Student: The target is the DUF177 domain-containing protein from a Chlamydiota bacterium: MDKRFNIYIDHLRDGSRESIDECFSSDFMDIHEDELAFERPVEVHGATYIAGDLLVLHLSLAAEATMPCAICNTGVQVKLEIPEFTQTVEMRAIKGGIFNFKELIRESLLLELPHTVECNEGHCPERKVLEKFTSKKDLHNPFSEL

The starting antibody Fv, numbered sequentially along each chain, is: VH: QVQLVQSGAEVKKPGSSVKVSCKASGGTFDFNIYSWVRQAPGQGLEWMGWIDELIRKPNYAQKFQGRVIITADESSNTAYMELNSLKSEDTAVYYCAKRDYRDTKDPDSDSGSSLKIWGQGTMVTVSS VL: DIVLTQTPLSLPVSLGDQASISCRSSQSLLDSDGGSQLHWYLQKPGQSPKLLIYKVSNRASGVPDRFSGSGSGTDFTLKISRVEAEDLGVYFCSQETGYMTITFGAGTKLELK

The two are predicted to dock like this:
Amino acid sequence: MDKRFNIYIDHLRDGSRESIDECFSSDFMDIHEDELAFERPVEVHGATYIAGDLLVLHLSLAAEATMPCAICNTGVQVKLEIPEFTQTVEMRAIKGGIFNFKELIRESLLLELPHTVECNEGHCPERKVLEKFTSKKDLHNPFSEL
Amino acid sequence: QVQLVQSGAEVKKPGSSVKVSCKASGGTFDFNIYSWVRQAPGQGLEWMGWIDELIRKPNYAQKFQGRVIITADESSNTAYMELNSLKSEDTAVYYCAKRDYRDTKDPDSDSGSSLKIWGQGTMVTVSS
Amino acid sequence: DIVLTQTPLSLPVSLGDQASISCRSSQSLLDSDGGSQLHWYLQKPGQSPKLLIYKVSNRASGVPDRFSGSGSGTDFTLKISRVEAEDLGVYFCSQETGYMTITFGAGTKLELK
């Protein structure tokens, strides 16, 4: 259990804020899909503080995922950035004086994933191979005479 | 080195409204929580409410609930206090004030009151 | 709401006197860390209030060491060891325990006899 995901409420009660500047191993992303991976650390930077009855987190998030190319299935690295991630949590919902923000950032990063990706900056070499089988030329002569 | 500069004095008639501005300048800002405090002539200090400019959720003192509107504009580092249905007893100097946040990871940070930095005050006179 | 009661409301002094001002809270201001969000302000004539002491006993930047604060729970005291002319004005205590509303004492006017 990585304690760096914990916000200790007692540290903030005097009106202090706490800087968050962390580089987390991607193990917490807990990926159950074979073709999606987070192989680089997740960067989390920002601050947390109490405003009235709310705990406020104001963070920037950065991560890098590997996703399969939609055409050739080659791994494609996808950079994910959330430059202003702001969350509020009701203080009365925080039990034991500790708030763990792990799941909040995990869910936010997963929602930032693109639906599909394509290698070679959107110009997968295998796209031309696929186009040969769907071209008009191939449709005109589906049967070579022997 | 942070300064709060408020809008100028106003003379208002009973039943009207006033909107006072408070601009933060002269420092490094991440985000601010602004409080509004008033002081009738010869009287003490009376907290009216506060707003967090980041989440834009005001909190009002019970006495002013329903009559005060506190807003903030992060892009201009300016907070506003609007008081409606003015009466003669609303004649007062209106102050904005803010916290100078202590970073828990900086032992030299001057943590303290939510009302550490004060504006110069805005006199609002309500008379017929 | 938490009520702060200051005594005295008026404190006549001669320059060089020791002055003592009391602030009593209707409820304990003790936080879980053993401290309290009890602050003191000085307001000189025609000026905005100025933070003097924060969290019971910490002097704000530029505040002379003749000012000291003490207390715990419900009873708090501001002392001035030797009053100077620039110390004249109205002193307010305030509380903001937790993250809730702010309340002020009624003020103590420190004035020459």
């Amino acid at each position: 259990m990585d304690k760096r995901f914990n916000i200790y409420i007692d540290h903030l009660r005097d009106g202090s804020r706490e800087s968050i500047d962390e580089c987390f191993s991607s193990d917490f992303m807990d990926i159950h899909e074979d073709e999606l991976a987070f192989e680089r650390p997740v960067e989390v930077h920002g601050a947390t503080y109490i405003a009235g009855d709310l705990l406020v987190l104001h963070l920037s998030l950065a991560a890098e995922a590997t996703m399969p190319c939609a055409i050739c299935n080659t791994g494609v690295q996808v950079k994910l950035e959330i430059p202003e991630f702001t969350q509020t949590v009701e203080m009365r919902a925080i039990k034991g004086g500790i708030f763990n923000f792990k799941e909040l950032i995990r869910e936010s990063l997963l929602l930032e994933l693109p639906h599909t990706v394509e290698c070679n900056e959107g110009h997968c070499p295998e796209r031309k191979v696929l186009e040969k089988f769907t071209s008009k030329k191939d449709l005109h002569n589906p049967f070579s005479e022997l | 080195q942070v300064q709060l500069v408020q809008s100028g004095a106003e003379v208002k008639k009973p039943g009207s409204s006033v909107k006072v501005s408070c601009k933060a300048s002269g420092g490094t800002f991440d985000f601010n929580i602004y409080s509004w405090v008033r002081q009738a002539p010869g009287q003490g200090l009376e907290w009216m409410g506060w707003i967090d400019e980041l989440i834009r959720k005001p909190n009002y003192a019970q006495k002013f609930q329903g009559r005060v509107i506190i807003t903030a504009d992060e892009s201009s580092n300016t907070a506003y206090m609007e008081l409606n249905s003015l009466k003669s007893e609303d004649t007062a100097v209106y102050y904005c004030a803010k916290r100078d946040y202590r970073d828990t990871k900086d032992p030299d940070s001057d943590s303290g009151s939510s009302l550490k930095i004060w504006g110069q005050g805005t006199m609002v006179t309500v008379s017929s | 709401d938490i009520v702060l009661t200051q005594t005295p409301l008026s404190l006549p002094v001669s320059l060089g006197d020791q002055a003592s001002i009391s602030c009593r809270s209707s409820q304990s201001l003790l936080d879980s860390d053993g401290g309290s969000q009890l602050h003191w302000y000085l307001q000189k004539p025609g000026q905005s209030p100025k933070l003097l002491i924060y969290k019971v006993s910490n002097r704000a930047s530029g505040v002379p060491d003749r000012f000291s604060g003490s207390g715990s729970g419900t009873d708090f005291t501001l002392k001035i060891s030797r009053v100077e002319a620039e110390d004249l004005g109205v002193y307010f205590c305030s509380q903001e325990t937790g993250y809730m509303t702010i309340t002020f004492g009624a003020g103590t006017k420190l004035e020459l006899k």

Tutor: All structures here are computed models of target and binder, so every binding outcome is a prediction rather than a measurement.

Student: Would ordering VH D103N give me a better binder than I have now?

Tutor: No, a worse one is predicted, so the start remains the parent. In CDR-H3, the aspartate hydrogen-bonds to target S19, while asparagine finds no lasting partner. Their shapes are similar, which suggests that the charged carboxylate matters.

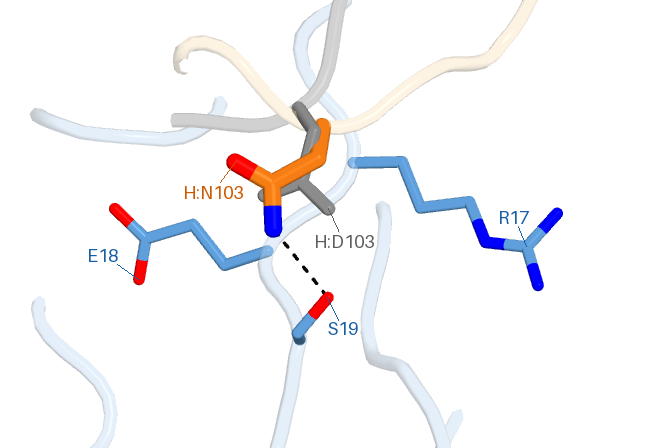
VH D103N near target R17, E18 and S19, with the old side chain gray, the new one orange and target residues blue. Only one of the repeated predictions is pictured each time, with dashes for its possible hydrogen bonds; the description keeps to bonds found in a majority of the models.

Student: Is VL D33Y an improvement over the parent?

Tutor: No, it's predicted to be on par, and isn't kept. This CDR-L1 aspartate has no steady contact, whereas tyrosine rests against target D10 and R13. Meanwhile, VH I33 loses target Y49. New contact need not mean a net gain.

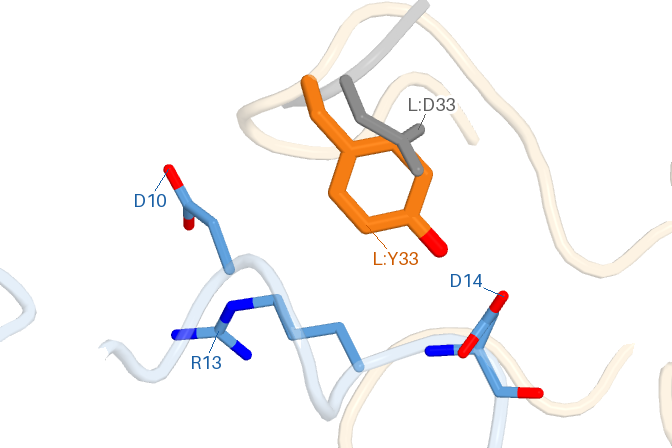
VL D33Y beside target D10, R13 and D14.

Student: Is VH T104I/VL Y99L a stronger or weaker binder than the parent?

Tutor: Much stronger in the prediction, and it becomes the parent. In CDR-H3, isoleucine keeps threonine's backbone hydrogen bond with target R17 and adds packing against H11, S16, R17 and E18. Neighbouring VH K105 also gains target E18.

In CDR-L3, tyrosine lies against target I50 and G52. Leucine contacts target G15 and I50 and forms a backbone hydrogen bond with G52. Extra nonpolar surface may help the first loop, and a smaller side chain may let the second settle, but this round cannot divide the credit.

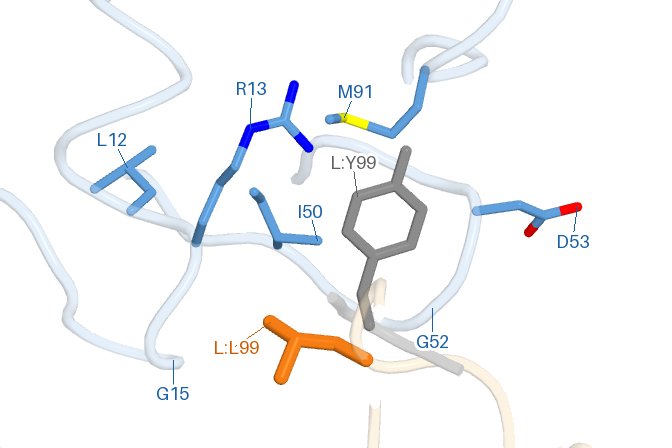
VL Y99L among target residues including G15, I50 and G52.

Student: What does VH D30F/VL K55L do to complex formation?

Tutor: It is predicted to be disfavoured, and the parent stays. In CDR-H1, the aspartate only grazes target R17, while phenylalanine meets target H58, which VH F31 loses. In CDR-L2, leucine still touches target D14 but cannot keep lysine's salt bridge, and VH R99 loses target D14 and G15. Taking a countercharge away from that acid is a plausible cost.

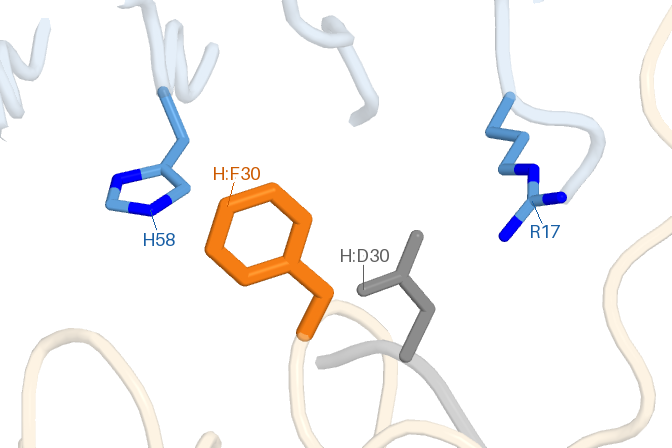
VH D30F with target R17 and H58.

Student: Would VH I55N/VL K55Y give me a better binder?

Tutor: No, a far worse one is predicted. In the parent, VH I55 of CDR-H2 sits against target V56 and T88, and VL K55 pairs with target D14. The variant cannot be placed reliably, so its contacts are unknown. Removing both a hydrophobic side chain and a positive charge may be responsible.

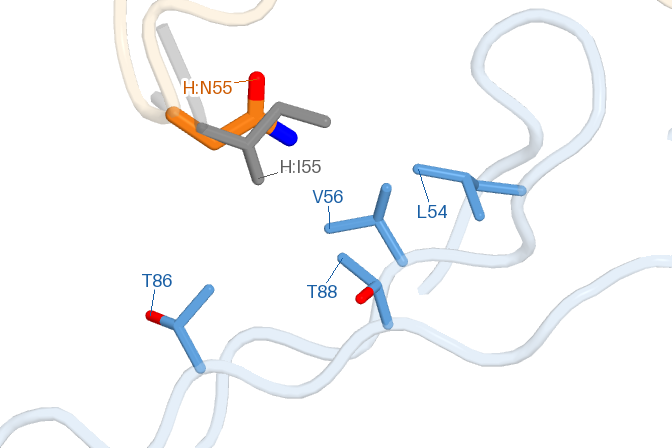
VH I55N, laid onto the parent's pose, near target L54, V56, T86 and T88.

Student: Does VH L54M/G112V improve on the parent?

Tutor: No, it's a predicted step backward. The CDR-H2 leucine spans target H58 and T86, but methionine holds only H58. In CDR-H3, glycine skims target D14, and valine merely brushes D14 through S16, apparently offering little in return. The salt bridge from VH K57 to target D53 also goes.

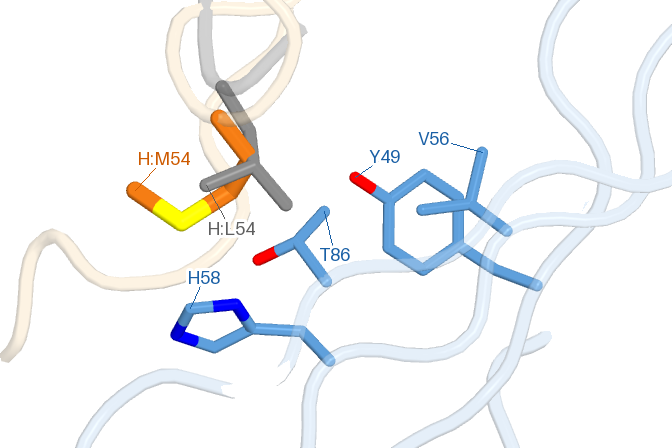
VH L54M beside target Y49, V56, H58 and T86.

Student: Is VH L54F/VL L99Y stronger or weaker?

Tutor: Much weaker, as modelled. Phenylalanine keeps target H58 and loses T86. The restored tyrosine retains target I50 and the G52 backbone bond, trading G15 for packing and hydrogen bonds at R13 and D14. However, VH R99 loses target D14 and G15, and VH E74 approaches the like-charged target E84. The bulkier rings may shift the fit.

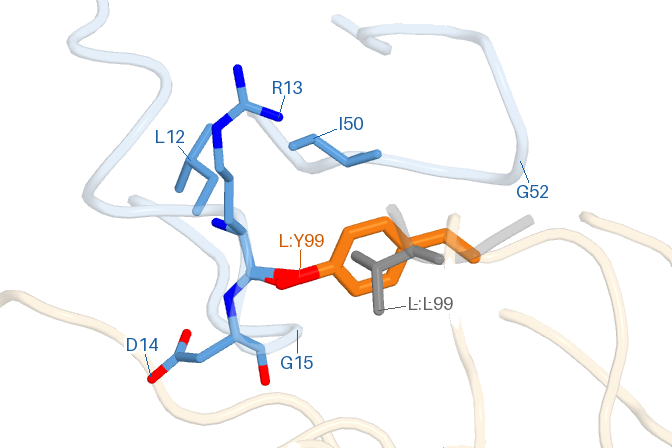
VL L99Y with target residues including R13, D14, I50 and G52.

Student: How does VH Y101T/VL M100Y affect complex formation?

Tutor: It is predicted to leave it about the same, so neither replacement is kept. In CDR-H3, threonine preserves tyrosine's contact with target R17, adding a backbone hydrogen bond there and contact with S16. In CDR-L3, tyrosine covers target G52 and D53 as methionine does. Both positions seem tolerant, unless opposite effects cancel.

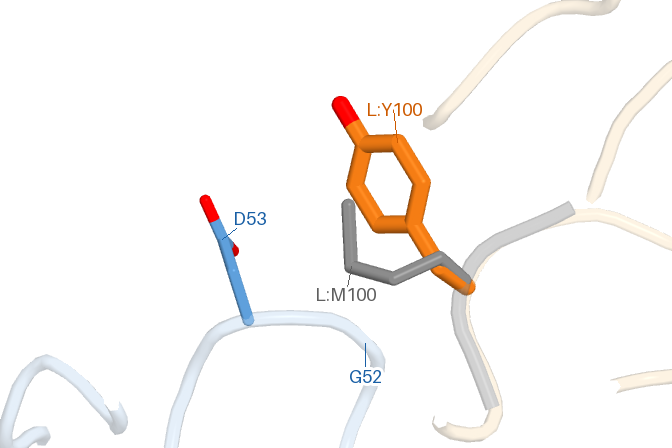
VL M100Y next to target G52 and D53.

Student: Would ordering VH L54M alone get me a better binder?

Tutor: No, it's expected to be worse. Again target H58 stays in contact and T86 drops away, now with no second replacement involved. Branched leucine probably fits across these strand residues better than flexible, unbranched methionine.

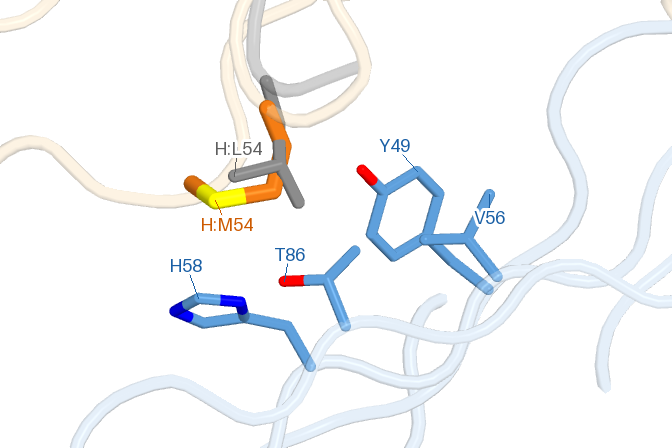
VH L54M near target H58 and T86, with Y49 and V56.

Student: Is VH L54Y/R99F an improvement?

Tutor: No, the prediction is a large step backward. Tyrosine also keeps target H58 without T86. In CDR-H3, arginine touches target G15 and hydrogen-bonds to the D14 backbone, while phenylalanine, whose ring has no such donor, makes no steady contact. VL S32 loses its hydrogen bonds to target D10 and R13 too, so the disturbance seems to spread.

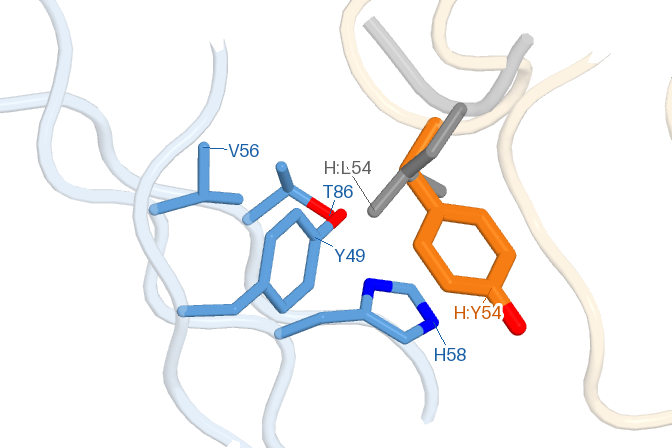
VH L54Y among target Y49, V56, H58 and T86.

Student: Is VL Q37R stronger or weaker than the parent?

Tutor: Weaker, by prediction. Glutamine and arginine both lie against target D14 from CDR-L1, and no salt bridge appears despite the opposite charges. The contacts don't explain the decline.

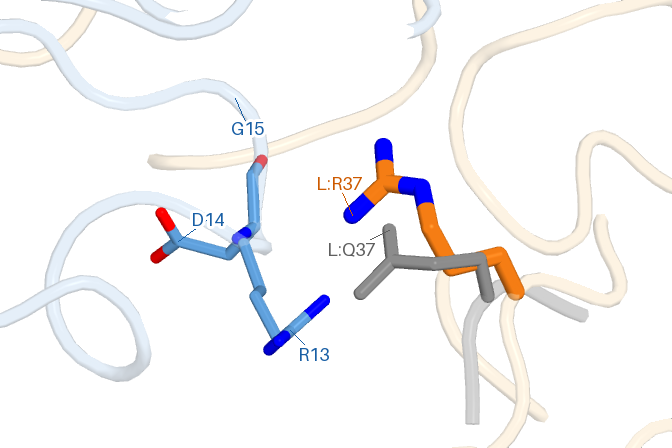
VL Q37R beside target R13, D14 and G15.

Student: What is the outlook for complex formation with VH D103T/VL D33G?

Tutor: It is predicted to be strongly disfavoured. Threonine loses the aspartate's hydrogen bonds to target S19, and adjacent VH I104 loses its backbone bond with target R17. Glycine gives up the contact with target D10 and R13 that VL D33 has in this parent. The S19 loss echoes the first round, though either replacement could contribute.

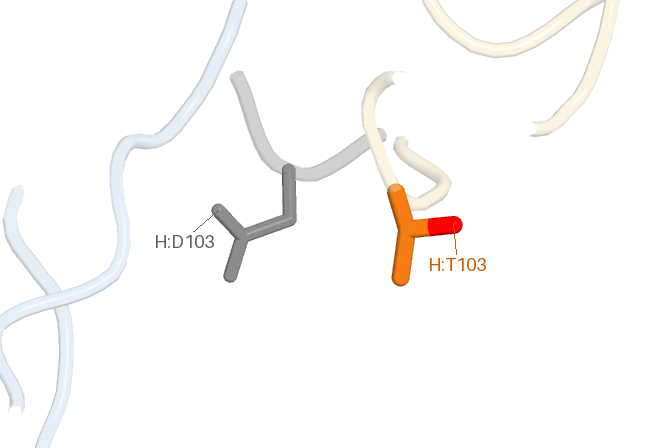
VH D103T, with the parent laid onto the new pose and no target residue close enough to draw.

Student: Would VH I33T/D52N make a better binder?

Tutor: No, it's computed to be far worse. In CDR-H1, isoleucine lightly touches target Y49, I50 and A51, and threonine holds none of them. In CDR-H2, asparagine keeps aspartate's hydrogen bond to target Y49 and contact with A51, but loses packing against Y49. VL L99 also loses its backbone bond with target G52. A looser fit along this strand may be the cause.

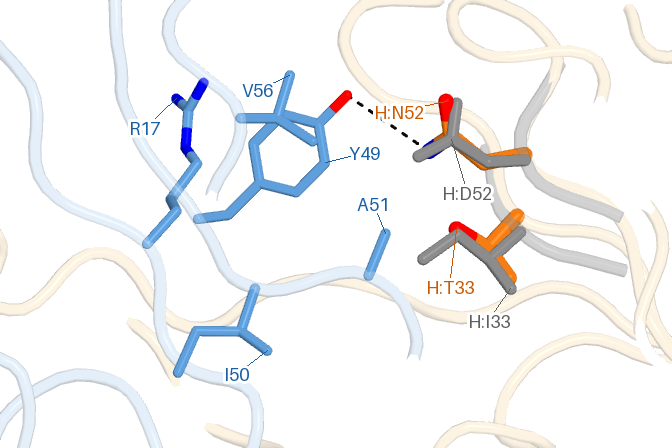
VH I33T/D52N near target residues including Y49, I50 and A51.

Student: Is VH F31L/R99N an improvement over the parent?

Tutor: No, a large predicted setback. The parent's CDR-H1 phenylalanine contacts target R17, Y49 and H58, and its arginine engages target D14 and G15. No trustworthy arrangement emerges for the variant. Leucine may lack the breadth and asparagine the reach, but their effects can't be separated.

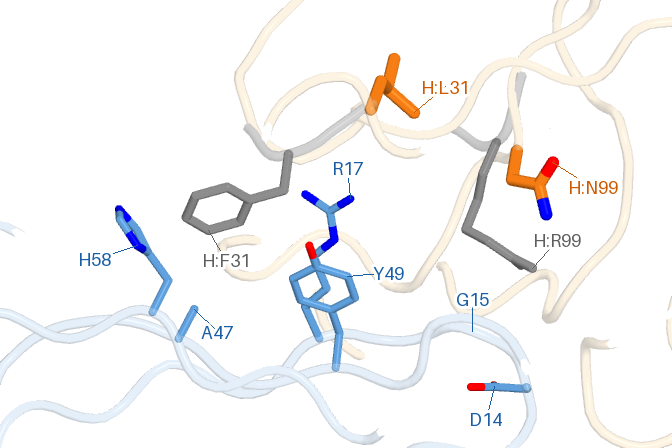
VH F31L/R99N, laid onto the parent's pose, with target D14, G15, R17, A47, Y49 and H58.

Student: Is VH Y101F stronger or weaker?

Tutor: It's predicted to be stronger, and it is kept. Without its hydroxyl, the ring still lies against target R17 and also meets Y49. VH R99 exchanges its hydrogen bond to the target's D14 backbone for one to the I50 backbone. The less polar ring probably settles better between the target's arginine and tyrosine.

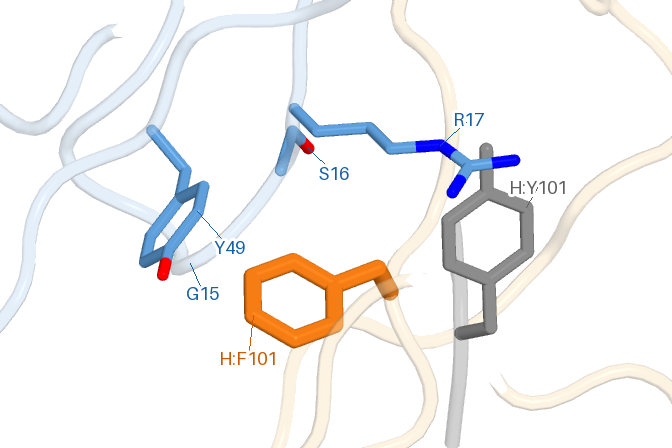
VH Y101F with target G15, S16, R17 and Y49.

Student: Which design is best overall?

Tutor: VH Y101F/T104I with VL Y99L, predicted to bind far better than the start: VH: QVQLVQSGAEVKKPGSSVKVSCKASGGTFDFNIYSWVRQAPGQGLEWMGWIDELIRKPNYAQKFQGRVIITADESSNTAYMELNSLKSEDTAVYYCAKRDFRDIKDPDSDSGSSLKIWGQGTMVTVSS VL: DIVLTQTPLSLPVSLGDQASISCRSSQSLLDSDGGSQLHWYLQKPGQSPKLLIYKVSNRASGVPDRFSGSGSGTDFTLKISRVEAEDLGVYFCSQETGLMTITFGAGTKLELK

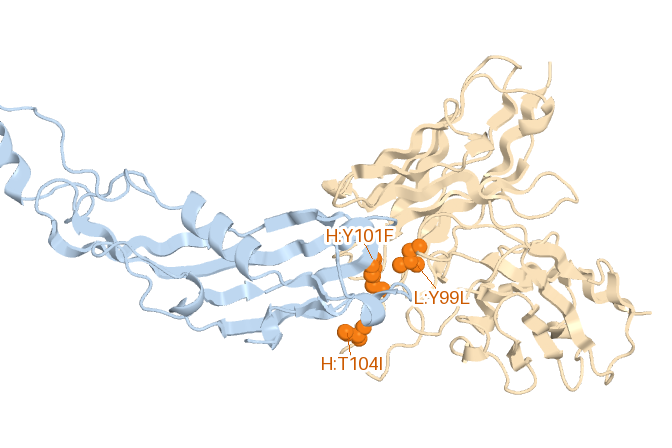
The final complex, with the target pale blue, the binder pale orange and side chains that differ from the start as orange spheres.

Student: What does this target want from a binder?

Tutor: The predictions favour nonpolar side chains of the right shape: phenylalanine at VH 101 and, as a pair, isoleucine at VH 104 and leucine at VL 99. They also favour keeping aromatic VH F31 and branched VH L54 and I55 against the target's strands, with VH I33 and D52 beside target Y49. Among those five, only L54 is changed alone.

Along the target's D14 to S19 stretch, they favour charged partners: VL K55 for its salt bridge, VH R99 for reaching backbone, and VH D103 for hydrogen bonding. The case for the first two rests on paired replacements. The models argue against neutralising these charges, putting methionine or a ring at VH 54, or adding arginine at VL 37 just because an acid is nearby.